The starting design is a 116-residue nanobody that the model cannot place with confidence anywhere on its target, the DNA/RNA-binding protein Alba from a Candidatus Bathyarchaeota archaeon.

Target: MGSQLDTIKVGKKEVWAYVTACITSFNSGCKELTIRARGDAISKAVDVVNSLERSFLKKIDIKDIKISSDELEDGDKKIWKSAIEIRIAIS

Starting nanobody: QVQLVESGGGLVRTGGSLRLSCAASGSISSNTFFKWYRQAPGLQREWIATIFPNGFTNYASSVEGRFTGSRENEETVYLYLNNLEPEDTAVYYCEVVDFTTGESYWGQGTQVTVSS

Predicted structure:
């Protein structure tokens, strides 16, 4: 149950929206977050982590990076999308 | 080219308040954030606040609860300094930073002096 509360899914919003969500979570007491993205959003997920380092006072540690291939449905067809999961923490 | 101009500094008594402004001249992108810093004589420059496009503001612990940041529009931010103490005496600087490229611009600073 706690993993969904600690996960930021990167989508169509601007980078700063996800950065501010991360900061809000860390300021509320979270020590670790997972940044998740698929397909074209993967580059944006990396931008979120880098921008967080530029804008947040506390040091950001990248604890783990996982890549995968997610199976999704598009109408009657199954498609595969590349995915990334970046686990970050403050120290 | 973008230039930032800080204003609103001055001399104020302990316990007083000031509003600092930072305004960009020229167009800046919507994907920017503003940072406020200060530098007291003989000390290193200290980060004090970051203001995001929607006005969300993150503060250094040294000023949290006393200072408030806000964003009027893409080119202008404010920093409200409340309950000022002599230790807050410094030149206050703003910086604007692009989220994706890291490109940044600095202002020349505005002096805040808090008398006891």
């Amino acid at each position: 149950m706690g993993s969904q509360l600690d996960t930021i899914k990167v989508g169509k919003k601007e980078v700063w929206a996800y950065v501010t969500a991360c900061i809000t979570s860390f300021n509320s007491g979270c020590k670790e977050l997972t940044i998740r993205a698929r397909g074209d959003a993967i580059s944006k997920a990396v931008d979120v982590v880098n921008s967080l380092e530029r804008s947040f006072l506390k040091k950001i540690d990248i604890k783990d990076i996982k890549i995968s291939s997610d199976e999704l449905e598009d109408g009657d067809k199954k498609i595969w999308k590349s995915a990334i999961e970046i686990r970050i923490a403050i120290s | 080219q973008v230039q930032l101009v800080e204003s609103g500094g001055g001399l104020v008594r302990t316990g007083g308040s000031l509003r600092l402004s930072c305004a960009a001249s020229g167009s800046i992108s919507s994907n920017t954030f503003f940072k406020w810093y200060r530098q007291a004589p003989g000390l290193q420059r200290e980060w004090i606040a970051t203001i995001f496009p929607n006005g969300f503001t993150n503060y250094a612990s040294s000023v949290e609860g006393r200072f408030t940041g806000s964003r009027e529009n893409e080119e202008t931010v404010y920093l409200y300094l409340n309950n000022l103490e002599p230790e807050d005496t410094a030149v206050y600087y703003c910086e604007v930073v692009d989220f994706t490229t890291g490109e940044s611009y600095w202002g020349q600073g505005t002096q805040v002096t808090v008398s006891s």

All structures and binding outcomes here are computed, and none is measured. Each candidate is made from the best design so far, the reference, and compared with it. Numbering runs sequentially along each chain rather than by an antibody scheme, and residues belong to the nanobody unless assigned to the target.

## Candidate 1: K35H

K35H is predicted to bind more weakly than the reference. It replaces a long, positively charged CDR1 side chain with a shorter, mostly neutral ring. Neither version has a reliable pose, so contacts cannot explain the difference.

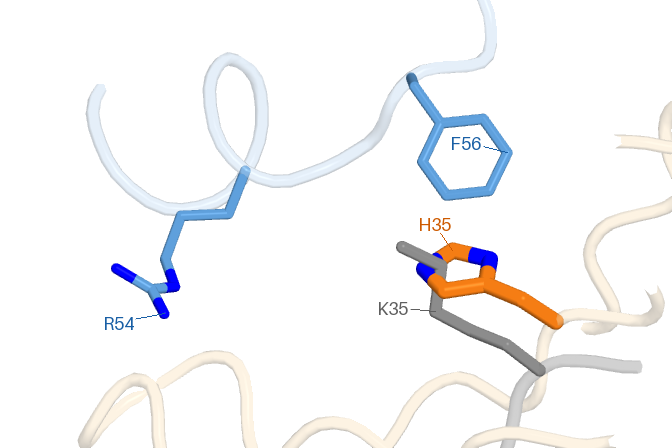
K35H near target R54 and F56, with the old side chain gray, the new one orange and target residues blue. The close-ups each come from a single predicted structure, whose polar contacts are dashed; a bond that most other predictions lack is treated as absent in the text.

## Candidate 2: G102S

G102S leaves predicted affinity essentially unchanged. Serine adds a small polar side chain to CDR3 and restricts the backbone more than glycine does. The placement remains uncertain, and G102 stays.

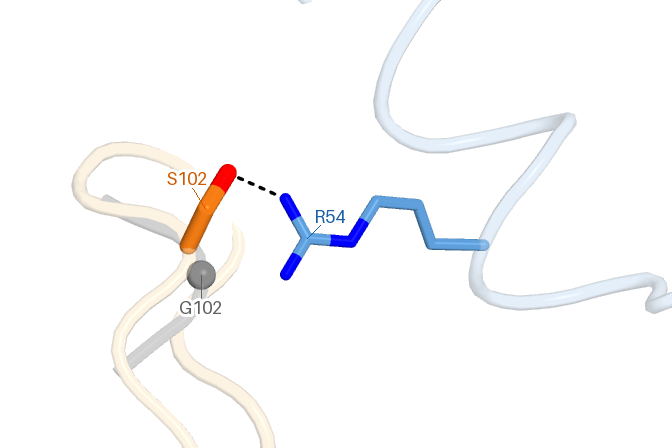
G102S, shown with target R54.

## Candidate 3: P53M+T101Y

With P53M+T101Y, predicted affinity decreases. A flexible methionine replaces the rigid proline of CDR2, while CDR3 gains an aromatic ring. No dependable pose emerges, and the two effects cannot be separated.

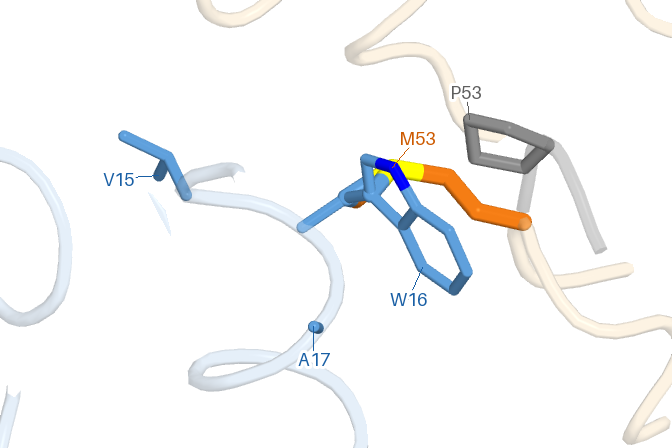
P53M beside target V15, W16 and A17.

## Candidate 4: P53I+F56V+N58M

P53I+F56V+N58M is computed to be unfavorable. All three new CDR2 side chains are nonpolar and aliphatic, but the nanobody still finds no settled position. Hydrophobic groups generally help only when they fit against a matching surface.

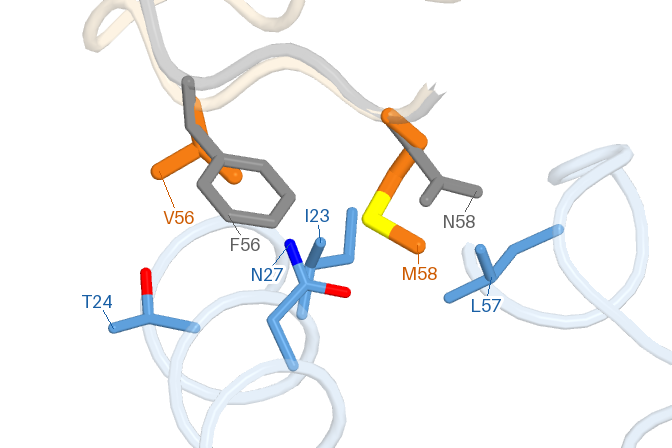
N58M and F56V with target I23, T24, N27 and L57, the old binder laid onto the new pose.

## Candidate 5: F52S

F52S is inferior by the computed score. This single substitution strips a large nonpolar ring from CDR2. There are no trustworthy contacts to compare, but one inference is that serine offers too little hydrophobic surface here.

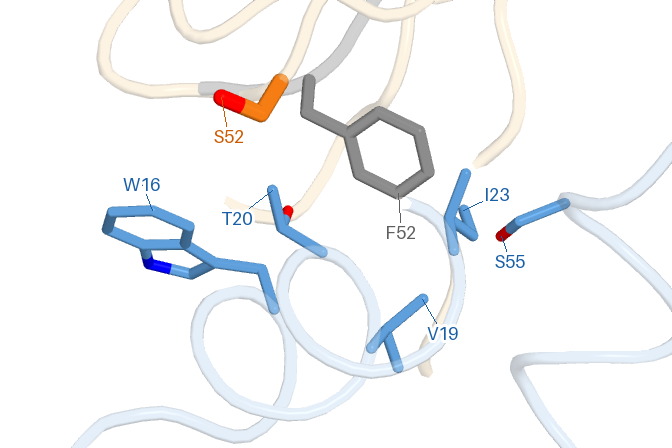
F52S among target W16, V19, T20, I23 and S55.

## Candidate 6: P53W+F56Y

The pair P53W+F56Y is predicted to bind more weakly. Both substitutions enlarge CDR2, one with an indole and the other with a hydroxyl on the existing ring. The pose stays unresolved, and either could be responsible.

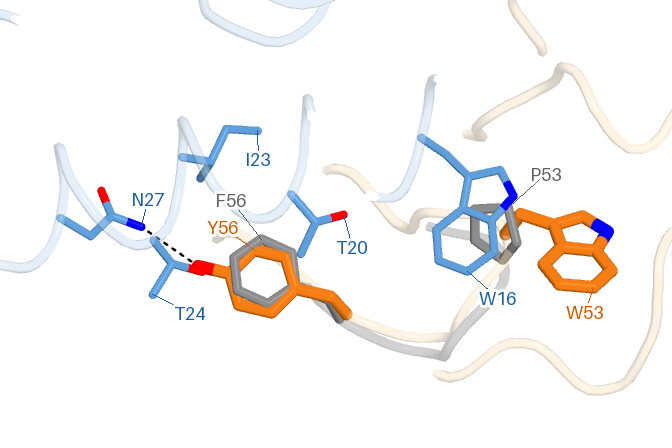
F56Y and P53W with target W16, T20, I23, T24 and N27.

## Candidate 7: F56R

Predicted affinity decreases with F56R, which turns an aromatic CDR2 residue into a charged one. Burying a charge without a partner is costly. That may apply here, though neither design is placed well enough to tell.

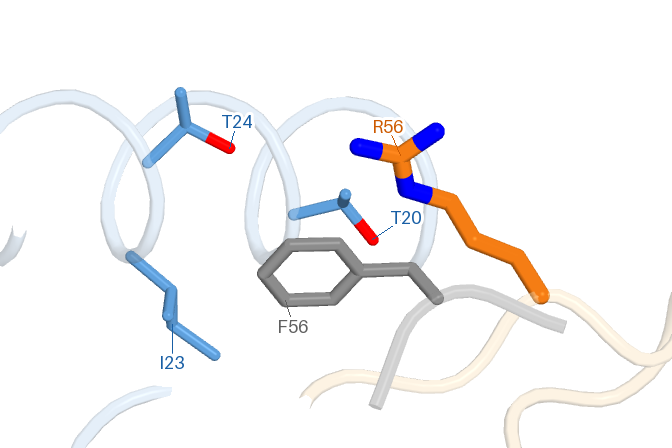
F56R facing target T20, I23 and T24.

## Candidate 8: F56L

F56L is about level with the reference by the computed score, and is not carried forward. The pose is still uncertain. Set beside arginine, leucine suggests that nonpolar character matters more than aromaticity at position 56.

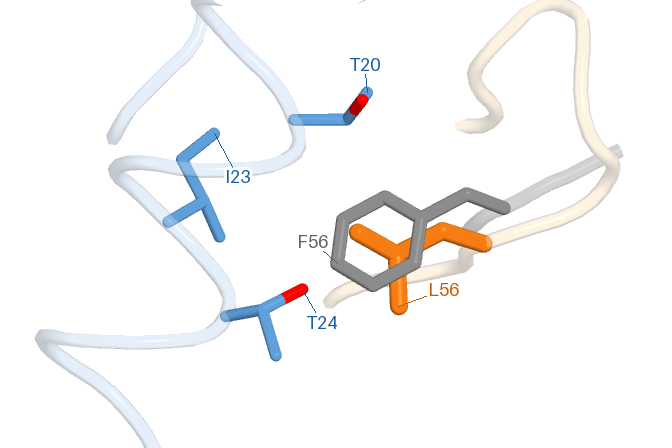
F56L facing target T20, I23 and T24.

## Candidate 9: K35W

K35W is computed to be unfavorable, with no reliable contacts before or after. Histidine and tryptophan have both fallen short at this CDR1 position, which suggests that lysine's charge or slender reach is useful.

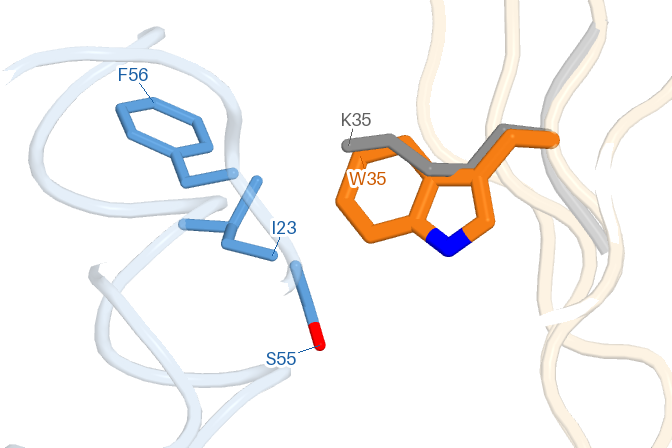
K35W with target I23, S55 and F56, the old binder laid onto the new pose.

## Candidate 10: F33N+F52R+F56S

F33N+F52R+F56S is predicted to bind more weakly. Three phenylalanines across CDR1 and CDR2 become polar or charged, and the placement remains doubtful. The loss of so much nonpolar surface is a plausible cause, though no single position can be blamed.

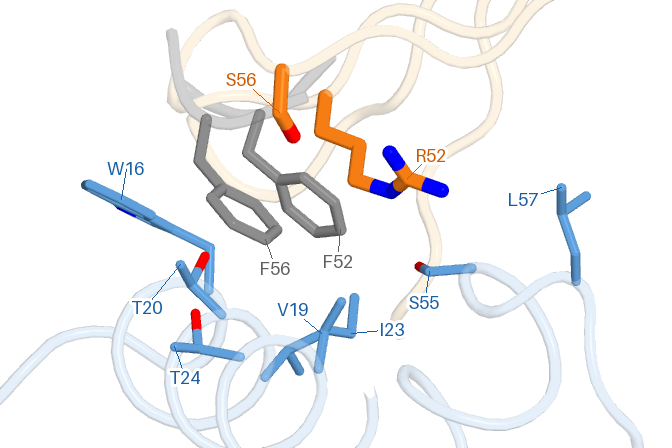
F52R and F56S with target W16, V19, T20, I23, T24, S55 and L57.

## Candidate 11: F33N+G102S

For F33N+G102S, predicted affinity decreases, again without a settled pose. Because G102S alone makes little difference, the likelier cause is the exchange of the CDR1 ring for a small amide. The starting design remains the reference.

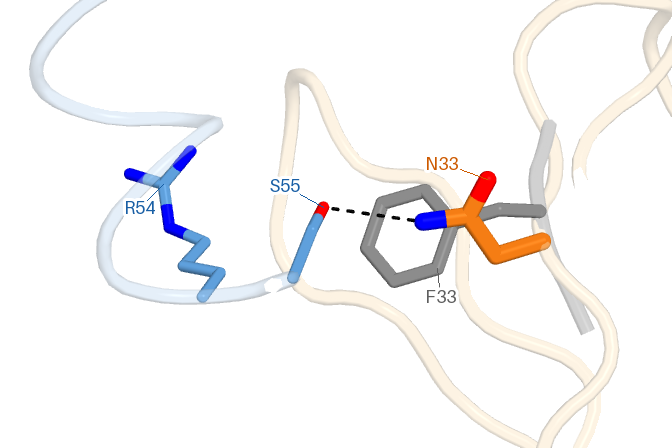
F33N next to target R54 and S55.

## Candidate 12: V97T

V97T is predicted to bind more tightly and becomes the reference. Threonine keeps valine's branched shape at the base of CDR3 but swaps a methyl for a hydroxyl. T97 makes no consistent contact with the target, so contacts do not explain the gain. An indirect effect on the loop is possible.

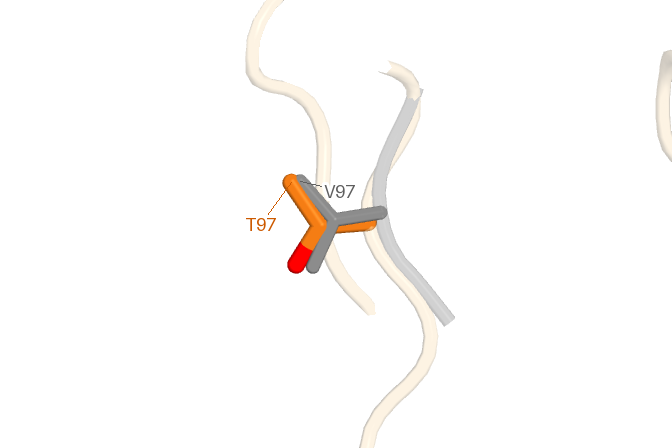
V97T, with no target residue close enough to be drawn.

## Candidate 13: F33T+F52W+F56Y

With F33T+F52W+F56Y, predicted affinity decreases sharply. The reference now has a pose we can read: F33 rests against target R54 and S55, F52 against target V19, T20, I23 and S55, and F56 against target T20 and I23.

The candidate loses that defined placement. Shrinking one ring while enlarging the other two probably spoils the fit to these helical surfaces, although the individual effects are unknown.

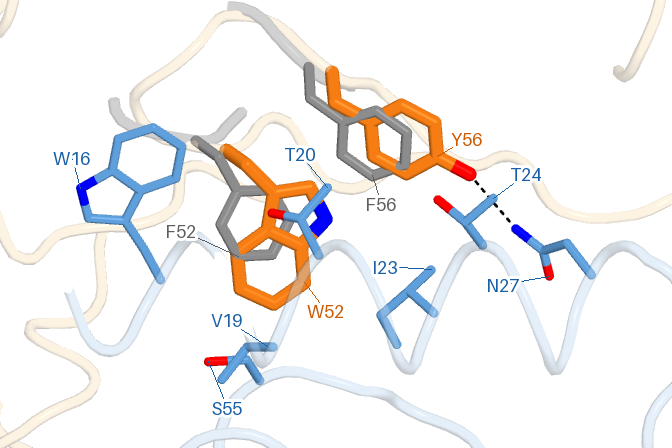
F52W and F56Y with target W16, V19, T20, I23, T24, N27 and S55.

## Candidate 14: G102L

G102L is computed to be favorable and joins V97T in the reference. Glycine only grazes target R54, whereas leucine lies against target S51 and R54, and S104 gains a hydrogen bond to that arginine. In exchange, K35 loses its packing with target S55, and N58 loses both its packing with target I23 and its hydrogen bond to target N27.

Arginine has a nonpolar stem, which leucine can plausibly cover. Serine, neutral in the starting background, may simply be too small to do so.

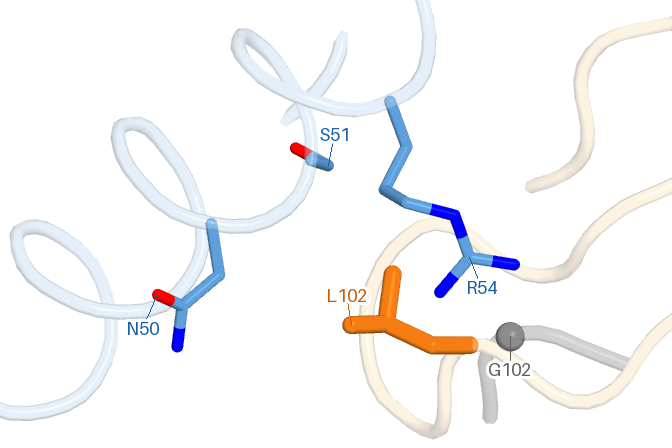
G102L against target N50, S51 and R54.

## Candidate 15: S30F+F33E+T50L

S30F+F33E+T50L is predicted to bind much more weakly. S30 only brushes target W16, and F30 finds no lasting contact. E33 hydrogen-bonds to target S55 but gives up the ring's packing against target R54 and S55. L50 still touches target S55, yet lacks the hydroxyl with which T50 bonds to its backbone.

CDR3 also loosens: F99 leaves target V19, L102 leaves target S51, and the S104 bond to target R54 disappears. N58 regains its bond to target N27, but the new polar contacts apparently cannot repay these losses.

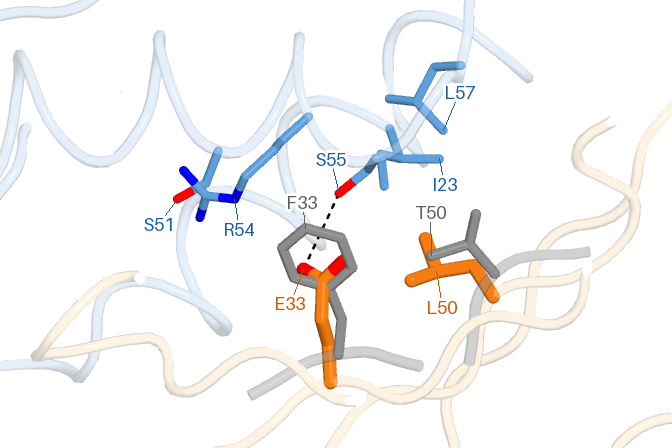
F33E and T50L with target I23, S51, R54, S55 and L57.

## Candidate 16: P53G+T100S

Predicted affinity increases with P53G+T100S, and both substitutions are kept. T100 has only glancing contact with target V15 and D47, while S100 donates a hydrogen bond to the aspartate. In CDR2, glycine gives up most of proline's contact with target W16, and F52 now reaches that ring.

N58 recovers its packing with target I23 and its bond to target N27, while S104 loses its bond to target R54. The smaller side chains may let both loops settle better, but neither can take the credit alone.

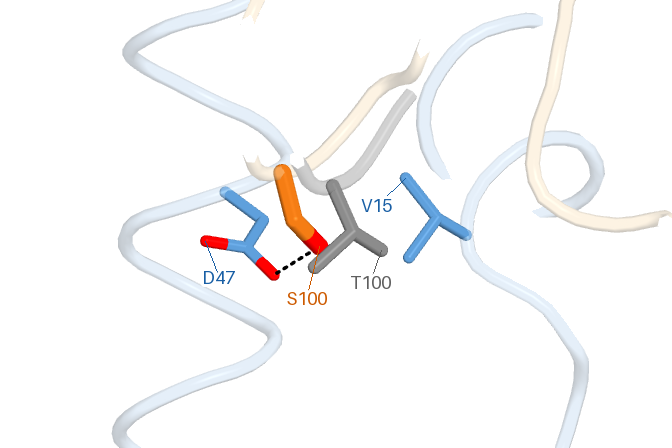
T100S beside target V15 and D47.

## Candidate 17: N54D+S100A

N54D+S100A is far inferior by the computed score, and the pose becomes unreliable. In the reference, N54 lies against target W16 and S100 bonds to target D47. Aspartate brings a negative charge to a largely nonpolar ring, and alanine removes the hydrogen-bonding hydroxyl. Either could contribute, though earlier references hold a pose without that bond.

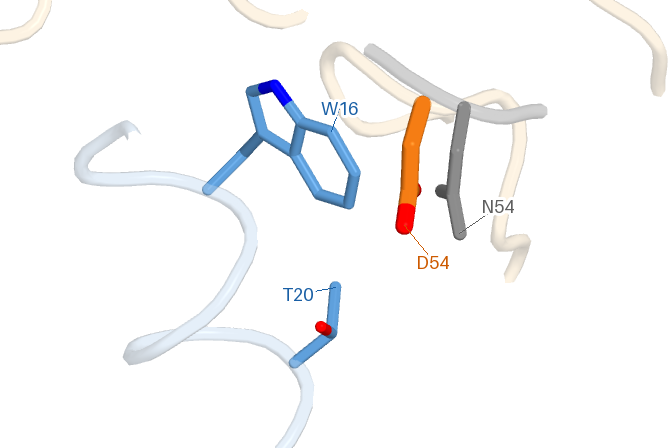
N54D with target W16 and T20, the variant laid onto the earlier design's pose.

## Candidate 18: F52I+N54Q+N58F

F52I+N54Q+N58F is predicted to bind more tightly and becomes the reference. I52 keeps phenylalanine's contacts with target W16 and T20 but drops those with target V19, I23 and S55. Q54 has no persistent contact, whereas N54 touches target W16. T50 also loses its packing and backbone hydrogen bond with target S55.

F58 gives up asparagine's bond to target N27, keeps the contact with target I23 and adds one with target F56. Covering this hydrophobic patch may outweigh the losses, but the three substitutions are not tested separately.

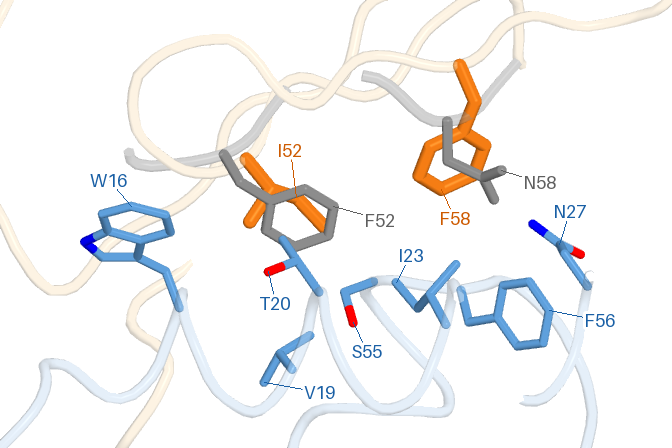
F52I and N58F with target W16, V19, T20, I23, N27, S55 and F56.

## What this target wants from a binder

The best design carries F52I+P53G+N54Q+N58F+V97T+T100S+G102L. It has a confidently modelled interface and is predicted to bind much more tightly than the start.

Final nanobody: QVQLVESGGGLVRTGGSLRLSCAASGSISSNTFFKWYRQAPGLQREWIATIIGQGFTFYASSVEGRFTGSRENEETVYLYLNNLEPEDTAVYYCEVTDFSTLESYWGQGTQVTVSS

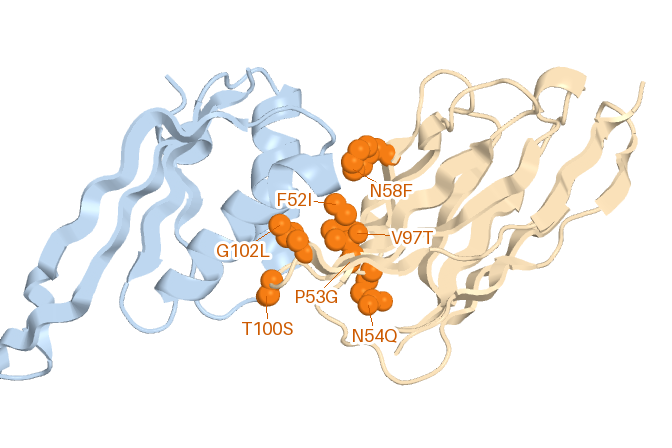
The whole final complex, with the target pale blue, the binder pale orange and side chains that differ from the start as orange spheres.

The predictions favor nonpolar side chains spread across the target's helices. In CDR2, I52 covers target W16 and T20, F56 covers target T20 and I23, and F58 meets target I23 and F56. In CDR3, F99 lies against target V15, W16, V19 and S51, and L102 against target N50 and S51. F33 adds a ring over target R54 and S55, while framework W47 reaches L57 in a target loop.

Polar groups anchor this packing. The small hydroxyl side chain of S100 bonds to target D47, and both S104 and the backbone of L102 bond to target R54. K35 bonds to that arginine's backbone and, despite the nearby like charge, is favored over either ring tried in the starting background. Threonine is preferred to valine at 97, even without a steady target contact.

The predictions argue against serine at 52, arginine at 56, and histidine or tryptophan at 35. Less certainly, because they occur only in combinations, they discourage polar replacements for F33, extra aromatic bulk at 52, 53 or 56, and aspartate at 54 together with alanine at 100. Overall, they favor well-fitted hydrophobic side chains, with hydrogen bonds directed at target D47 and R54.